# Interface substitutions in a minibinder against RecU

The starting design is a helical minibinder of 70 residues, modelled with its first two helices and the loop between them lying against the Holliday junction resolvase RecU.

Target sequence: MEVIVMDDSLLGKKAEAKIKEWLDRPQDGYCFDRIPDQMTGFYGSKNICDFTLYIYPNKYYIESKATWQDRFDFSMLTEKQHTGLTEKSKIYGVYGVVIVLFATYKRAIVIDIREINRLIQSGRKSINIKTMDKIGLQYHEIETIPSRKELLDYTGGFQL

Starting design: GLREFAENMLLSLGEEVDFDEEEISLITRFFSTRDPAEQVRILRALIAALKRRHGSEVDPYERQFERLVQ

Backbone model:
């Protein structure tokens, strides 16, 4: 039996909190929500992602992942997360994104699910922080020194 | 356990300091291995490396580690 390590680690919880802190900045044309956990016991329902963000006129479905490794394995996305983000991204003005926190390096990047799909189709199984620029990965980086202006500039990059 | 302790230490110290190449290597190795004996050896080396660069800030974590492995 495969033992699946779920996102219940301390790092995973801290990453979600960091992303909320970075992105939950109310303003005109901007709406950030955390998708509630499935704590009610409703059968079979699992979230496709952790957060949604509306930045007029675009909507983002956001999954957060975190690792102590120097690589993000695509297998860290569940089938529901991968399929759900991909399906949402087919809608004009709607984006499915994954935010990856490379905790050891204190770097967080935003990757469109379509870019992940492109890499998977090319035979890759992961993104390595040391080589991601060399392979031409399309991403945006979240700065860890928060200013209101820097955060707004970053969220504009979600449109990739 | 050891993994929870390591995460808590690293998240807390990471708020204050950056990790250098030696520390990064030890961190990635610690989370990659599943051998408990190797986890202890790597974590001890990591705490020693952190203490050399950051001094007394690491002392509470060093004490917690020693209690955990006793």
């Amino acid at each position: 039996m495969e033992v699946i390590v779920m996102d219940d680690s301390l790092l995973g919880k801290k990453a979600e909190a960091k992303i909320k802190e970075w992105l939950d900045r109310p303003q005109d044309g901007y709406c950030f929500d955390r998708i509630p956990d499935q704590m009610t016991g409703f059968y079979g329902s699992k979230n496709i992602c952790d957060f949604t963000l509306y930045i007029y006129p675009n909507k983002y479905y956001i999954e957060s992942k975190a690792t102590w490794q120097d690589r993000f394995d695509f297998s860290m996305l569940t089938e529901k997360q991968h399929t759900g983000l991909t399906e949402k991204s087919k809608i004009y003005g709607v984006y499915g994104v994954v935010i990856v926190l490379f905790a050891t390096y204190k770097r967080a990047i935003v990757i469109d699910i379509r870019e992940i799909n492109r890499l998977i189709q090319s035979g890759r199984k992961s993104i390595n922080i040391k080589t991601m620029d060399k392979i031409g990965l399309q991403y945006h980086e979240i700065e860890t020194i928060p200013s209101r202006k820097e955060l707004l500039d970053y969220t504009g990059g979600f449109q990739l | 356990g050891l993994r929870e302790f390591a995460e808590n230490m690293l998240l807390s110290l990471g708020e204050e300091v950056d990790f250098d190449e030696e520390e990064i290597s030890l961190i990635t190795r610690f989370f990659s291995t599943r051998d408990p004996a190797e986890q202890v050896r790597i974590l001890r080396a990591l705490i020693a490396a952190l203490k050399r660069r950051h001094g007394s800030e690491v002392d509470p974590y060093e004490r917690q580690f020693e209690r955990l492995v006793q």

Binder residues E7, L10 and L11 in helix 1, and I27 and F31 in helix 2, gather around target W68. The binder's G14, V17 and D18 make polar contacts with target K106, while its I24 rests against target T104 and Y105. All structures and outcomes here are computational predictions, not measurements. Each candidate is made from the running best and compared with it, and only improvements are carried forward.

## Helix 1 and the surroundings of target W68

The first candidate carries E15->D, at a helix 1 position with no consistent target contact. The substitution is predicted to leave the interaction much as it was. D15 lies against target S147 and L151, but these contacts seem to add little.

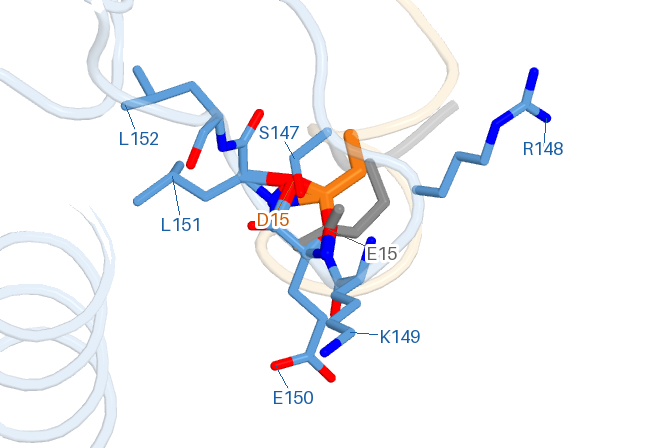
Binder E15->D near target S147 and L151, with the old binder overlaid on the new pose, the old side chain gray, the new one orange and target residues blue. Dashes in these pictures mark polar contacts in a single prediction; the text follows the consensus of the predictions, so the two can differ.

E7->S shortens a helix 1 residue that touches target L10 and W68, hydrogen bonding to the backbone of the former and also to the latter. Following this substitution, the modelled complex is more stable, and the candidate becomes the running best. S7 keeps the bond to target W68, and a bond to target Q69 now comes from the binder's F31 backbone instead of S32. A small polar side chain may let the helices settle more comfortably around the tryptophan.

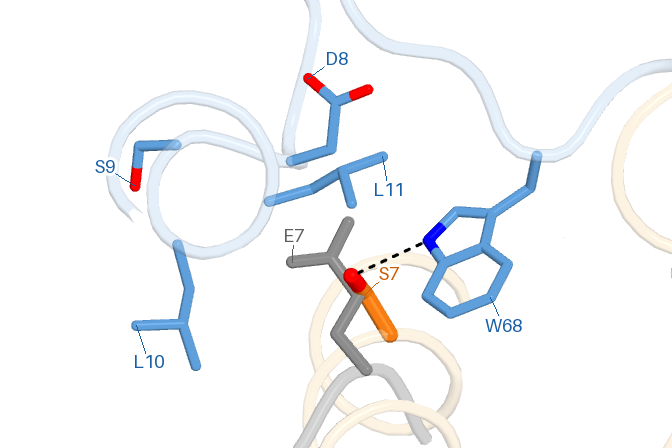
Binder E7->S beside target D8, L10 and W68.

F31->I replaces the helix 2 residue that leans on target W68 and makes that backbone bond. Taken on its own, it appears to disfavor predicted binding strongly. The binder can no longer be placed reliably, so its contacts are unknown. A branched aliphatic side chain probably cannot reproduce the fit of the phenyl ring against the tryptophan.

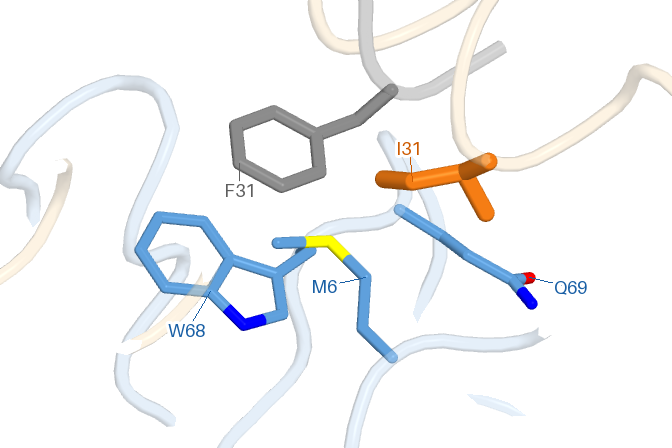
Binder F31->I with target M6, W68 and Q69.

E4->R reverses the charge of a helix 1 residue that has no regular partner on the target. The predicted interaction is essentially unchanged. R4 reaches target V5 and D7, apparently too peripheral a contact to matter.

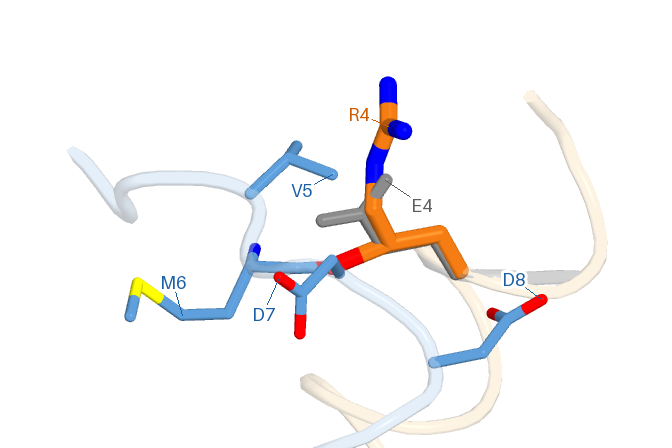
Binder E4->R near target V5 and D7, with the old binder overlaid on the new pose.

## The loops and helix 2

The next candidate pairs F19->L with R34->K. Both are loop residues: F19 touches target T104, and R34 forms a salt bridge with target E2. Following these substitutions, the modelled complex is less stable. L19 still meets target T104, but K34 has no lasting contact, and binder G14 loses its backbone bond to target K106. These losses may outweigh a new salt bridge between binder E15 and target K18, though neither substitution can be singled out.

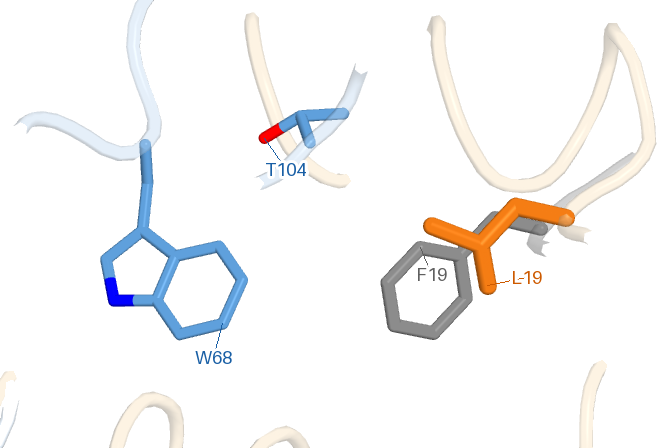
Binder F19->L with target W68 and T104.

F31->V and S32->T alter the ring against target W68 and a neighbor that only grazes target Q69 and R71. Taken together, they appear to disfavor predicted binding strongly. V31 still touches target W68, and both new residues meet target Q69. As with isoleucine at position 31, the missing ring is the likely cause, although T32 may contribute.

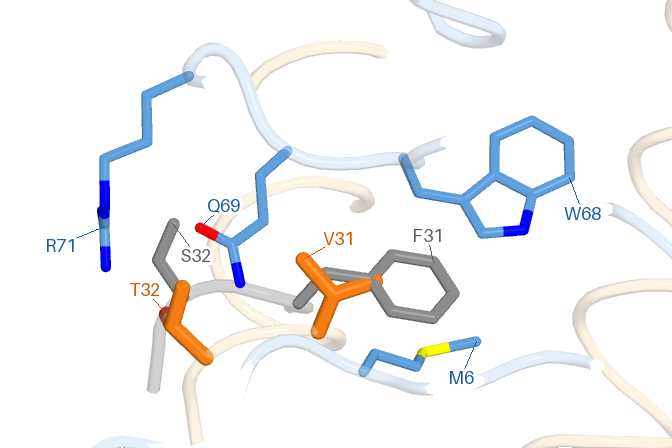
Binder F31->V and S32->T beside target W68, Q69 and R71.

## The face of helix 1

N8->K lengthens a helix 1 side chain that rests on target L10. The substitution is predicted to strengthen the interaction, and K8 joins S7 in the running best. The lysine touches the same leucine, so the contacts do not explain the gain. Its long aliphatic stem may simply suit a hydrophobic partner better than a short amide does.

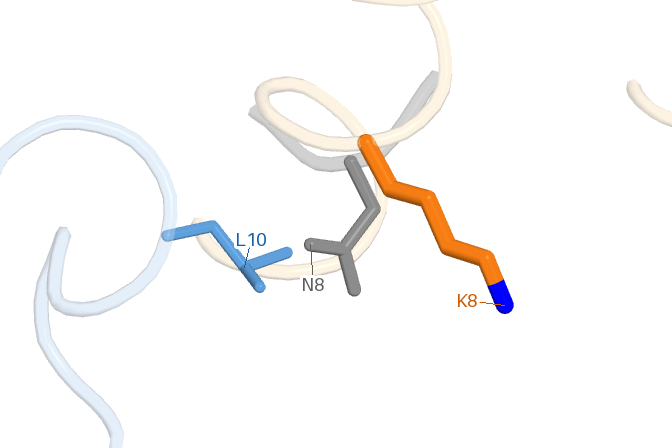
Binder N8->K beside target L10.

E4->R is tried again in this new background, where E4 brushes target M6 and L10. Following the substitution, the modelled complex is about equally stable. R4 lies more fully against target L10, without evident benefit.

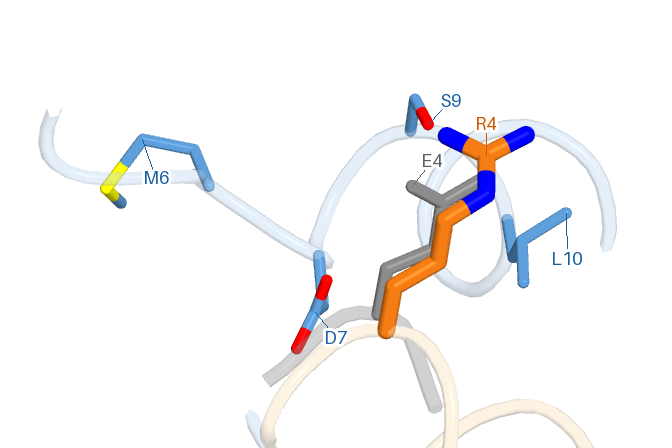
Binder E4->R with target M6, D7 and L10.

E4->M and S7->F change that same lightly engaged glutamate and the serine, which now hydrogen bonds to target D8 and W68. As a pair, they appear to disfavor predicted binding strongly. No dependable binding arrangement emerges. Since position 4 tolerates arginine, suspicion falls on F7, which lacks the hydroxyl and may crowd the tryptophan, but it is not tested alone.

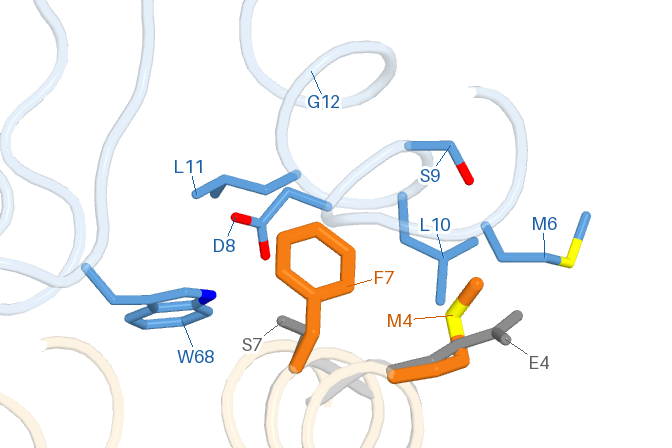
Binder E4->M and S7->F near target D8, L10 and W68, with the variant overlaid on the earlier design's pose.

L11->N and E15->S replace a leucine lying against target L10, K14 and W68 and a glutamate that now forms a salt bridge with target K14. The pair is predicted to weaken the interaction greatly. N11 retains only target W68, and S15 just skims target K106. Both the reduced hydrophobic contact and the missing charge pair could be responsible.

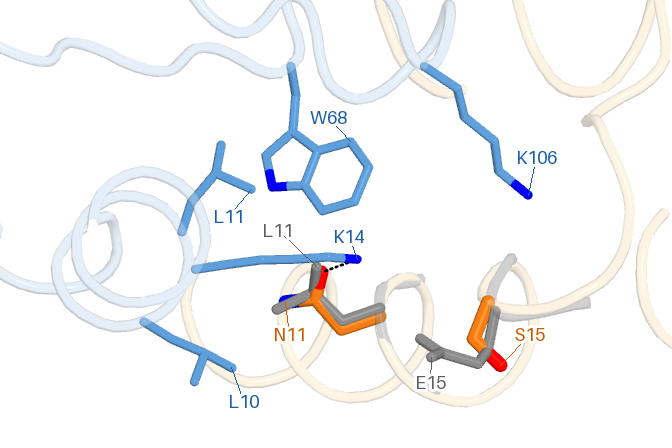
Binder L11->N and E15->S with target L10, K14, W68 and K106.

## Helix 4 and the contact faces of helices 1 and 2

Q64->E adds a negative charge in helix 4, at a position without sustained target contact. Taken on its own, it appears neutral for predicted binding. E64 finds no partner either, which probably explains the indifference.

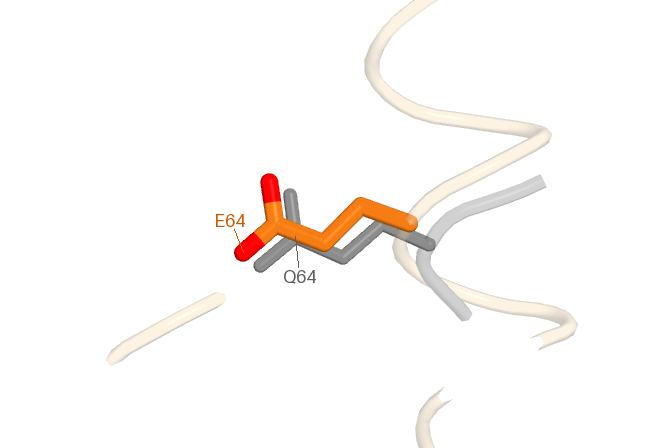
Binder Q64->E, with no target residue near enough to be drawn.

I24->R puts a charged side chain where helix 2 meets target T104 and Y105. Following this substitution, the modelled complex is less stable. R24 keeps both neighbors, but the backbone bond from binder F31 to target Q69 disappears, suggesting a subtle change in how the helix sits.

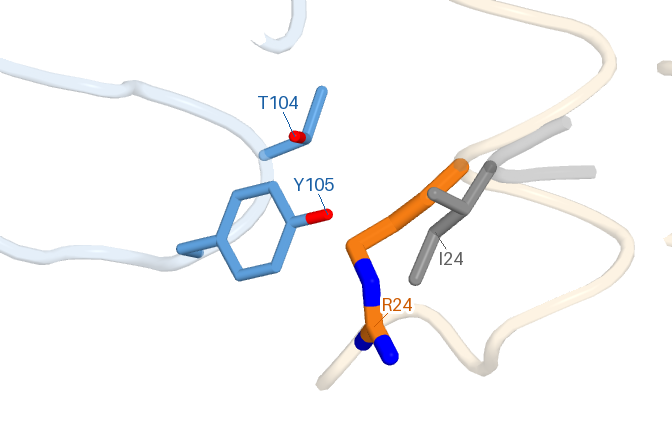
Binder I24->R beside target T104 and Y105.

I27->Y and F31->W enlarge two helix 2 residues that touch target W68, with I27 also meeting target T104. The pair is predicted to weaken the interaction greatly. The binder shifts: Y27 touches target M6 and W68 and bonds to target D8, while W31 lies against target M6, D7 and D8. Despite other new contacts, the bonds from binder S7 to target W68 and from binder V17 to target K106 are lost. The larger rings together seem not to fit the original arrangement.

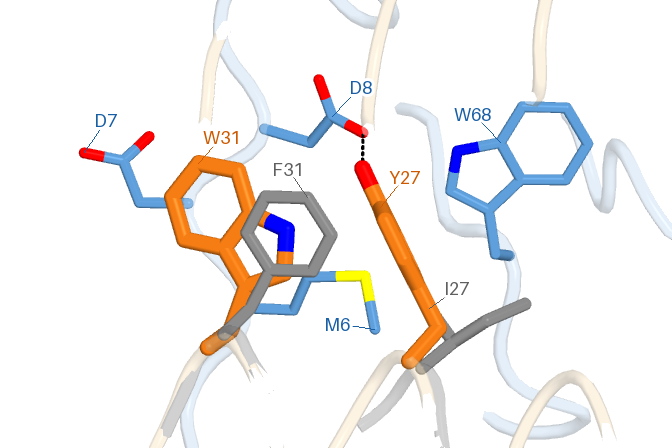
Binder I27->Y and F31->W near target M6, D7, D8 and W68, with the old binder overlaid on the new pose.

L11->G removes the helix 1 side chain that spans target L10, K14 and W68. Following this substitution, the modelled complex is far less stable. G11 hardly reaches target K14 and W68. Glycine can also loosen a helix, but lost hydrophobic contact would account for both this result and the earlier one involving asparagine.

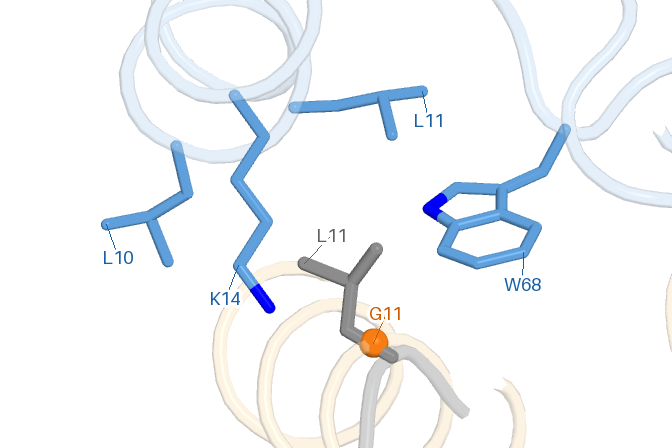
Binder L11->G with target L10, L11, K14 and W68.

E4->N neutralizes the glutamate at the fringe of target M6 and L10. Taken on its own, it appears neutral for predicted binding. N4 touches target D7 instead, again suggesting that contacts from this position count for little.

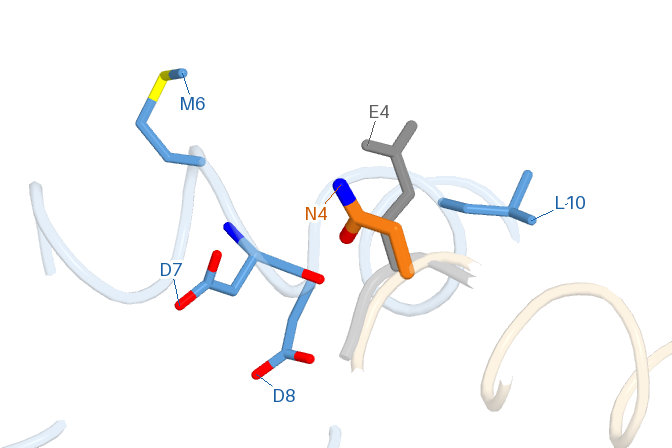
Binder E4->N near target M6, D7 and L10.

I27->R replaces the isoleucine set against target W68 and T104. The substitution is predicted to weaken the interaction greatly. The binder's placement becomes uncertain, plausibly because a long, charged side chain is poorly accommodated where a compact hydrophobic one sat.

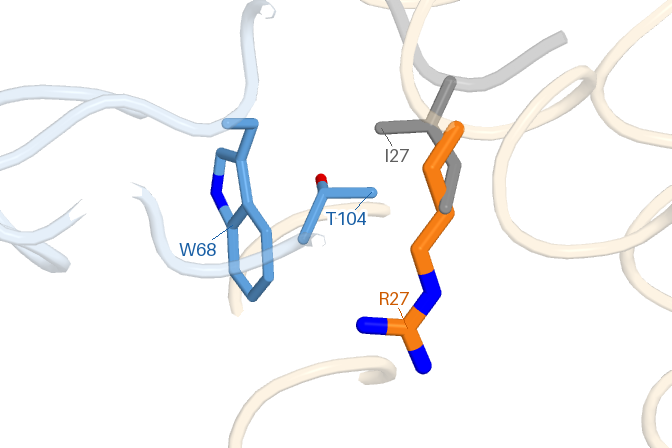
Binder I27->R with target W68 and T104.

I24->R returns alongside T28->N, one turn along helix 2. I24 touches target T104 and Y105, and T28 touches target Q69 and D70. Following these substitutions, the modelled complex is more stable, and both enter the running best. R24 keeps the isoleucine's partners, and N28 hydrogen bonds to the backbone of target D70, although binder V17 loses its bond to target K106. Because I24->R alone is unfavorable in the same background, the gain points to N28, whose amide may anchor the helix. Whether N28 helps without R24 is untested.

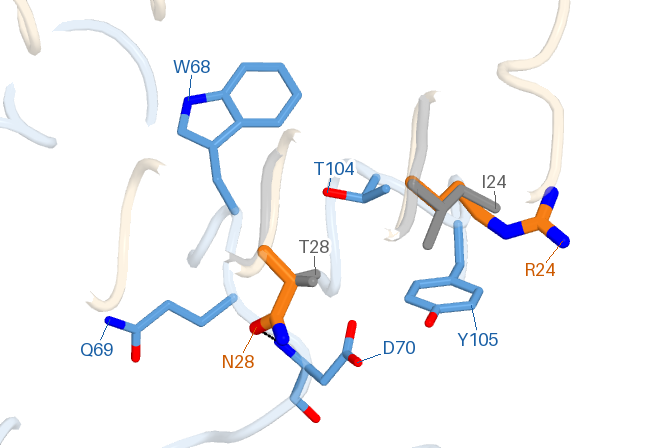
Binder I24->R and T28->N beside target Q69, D70, T104 and Y105.

E4->R is then applied to this running best, in which E4 has no persistent target contact. Taken on its own, it appears neutral for predicted binding. R4 only grazes target L10, consistent with a position at the edge of the interface.

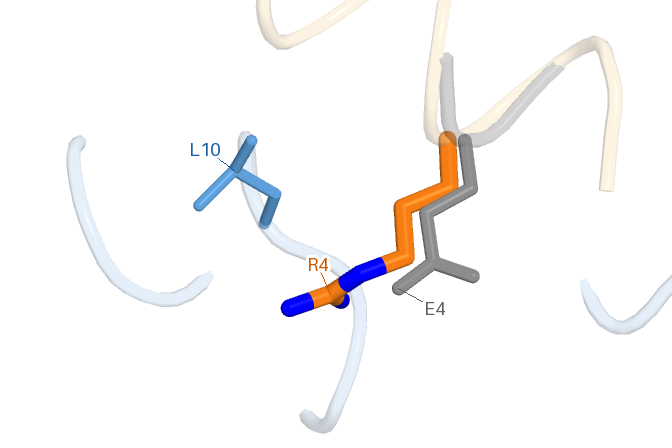
Binder E4->R near target L10.

## The whole interface

The overall best design carries E7->S, N8->K, I24->R and T28->N. Its predicted binding is far better than that of the starting design, and its interface is modelled with confidence.

Final design: GLREFASKMLLSLGEEVDFDEEERSLINRFFSTRDPAEQVRILRALIAALKRRHGSEVDPYERQFERLVQ

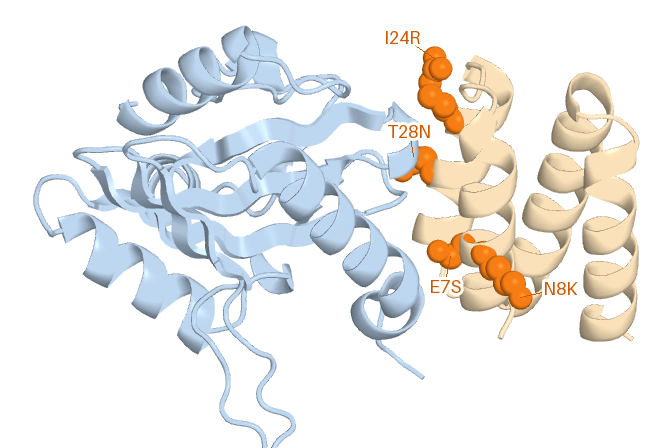
The whole final complex, with the target pale blue, the binder pale orange and side chains that differ from the start as orange spheres.

The predictions favor a binder that surrounds target W68 with well-fitted hydrophobic side chains: leucines at binder positions 10 and 11, isoleucine at 27 and phenylalanine at 31. Beside this core, they favor a small hydrogen-bonding serine at binder position 7, lysine at 8 against target L10, and asparagine at 28 reaching the backbone of target D70. Arginine at binder position 24 is supported only in company with that asparagine. Further out, binder G14 and D18 hold target K106, binder F19 meets target T104, and binder R3 forms a salt bridge with target D7, though no candidate isolates their contributions.

The predictions argue against removing the binder's leucine side chain at 11, placing arginine at 27, or exchanging the ring at 31 for a smaller branched side chain. On the evidence of paired substitutions, they also discourage a bulky ring at 7 and larger aromatics at 27 and 31. Binder positions 4, 15 and 64 are indifferent to the single substitutions tried, even where new contacts form, so fit around target W68 and hydrogen bonding to its loop appear to matter more than added contact at the rim.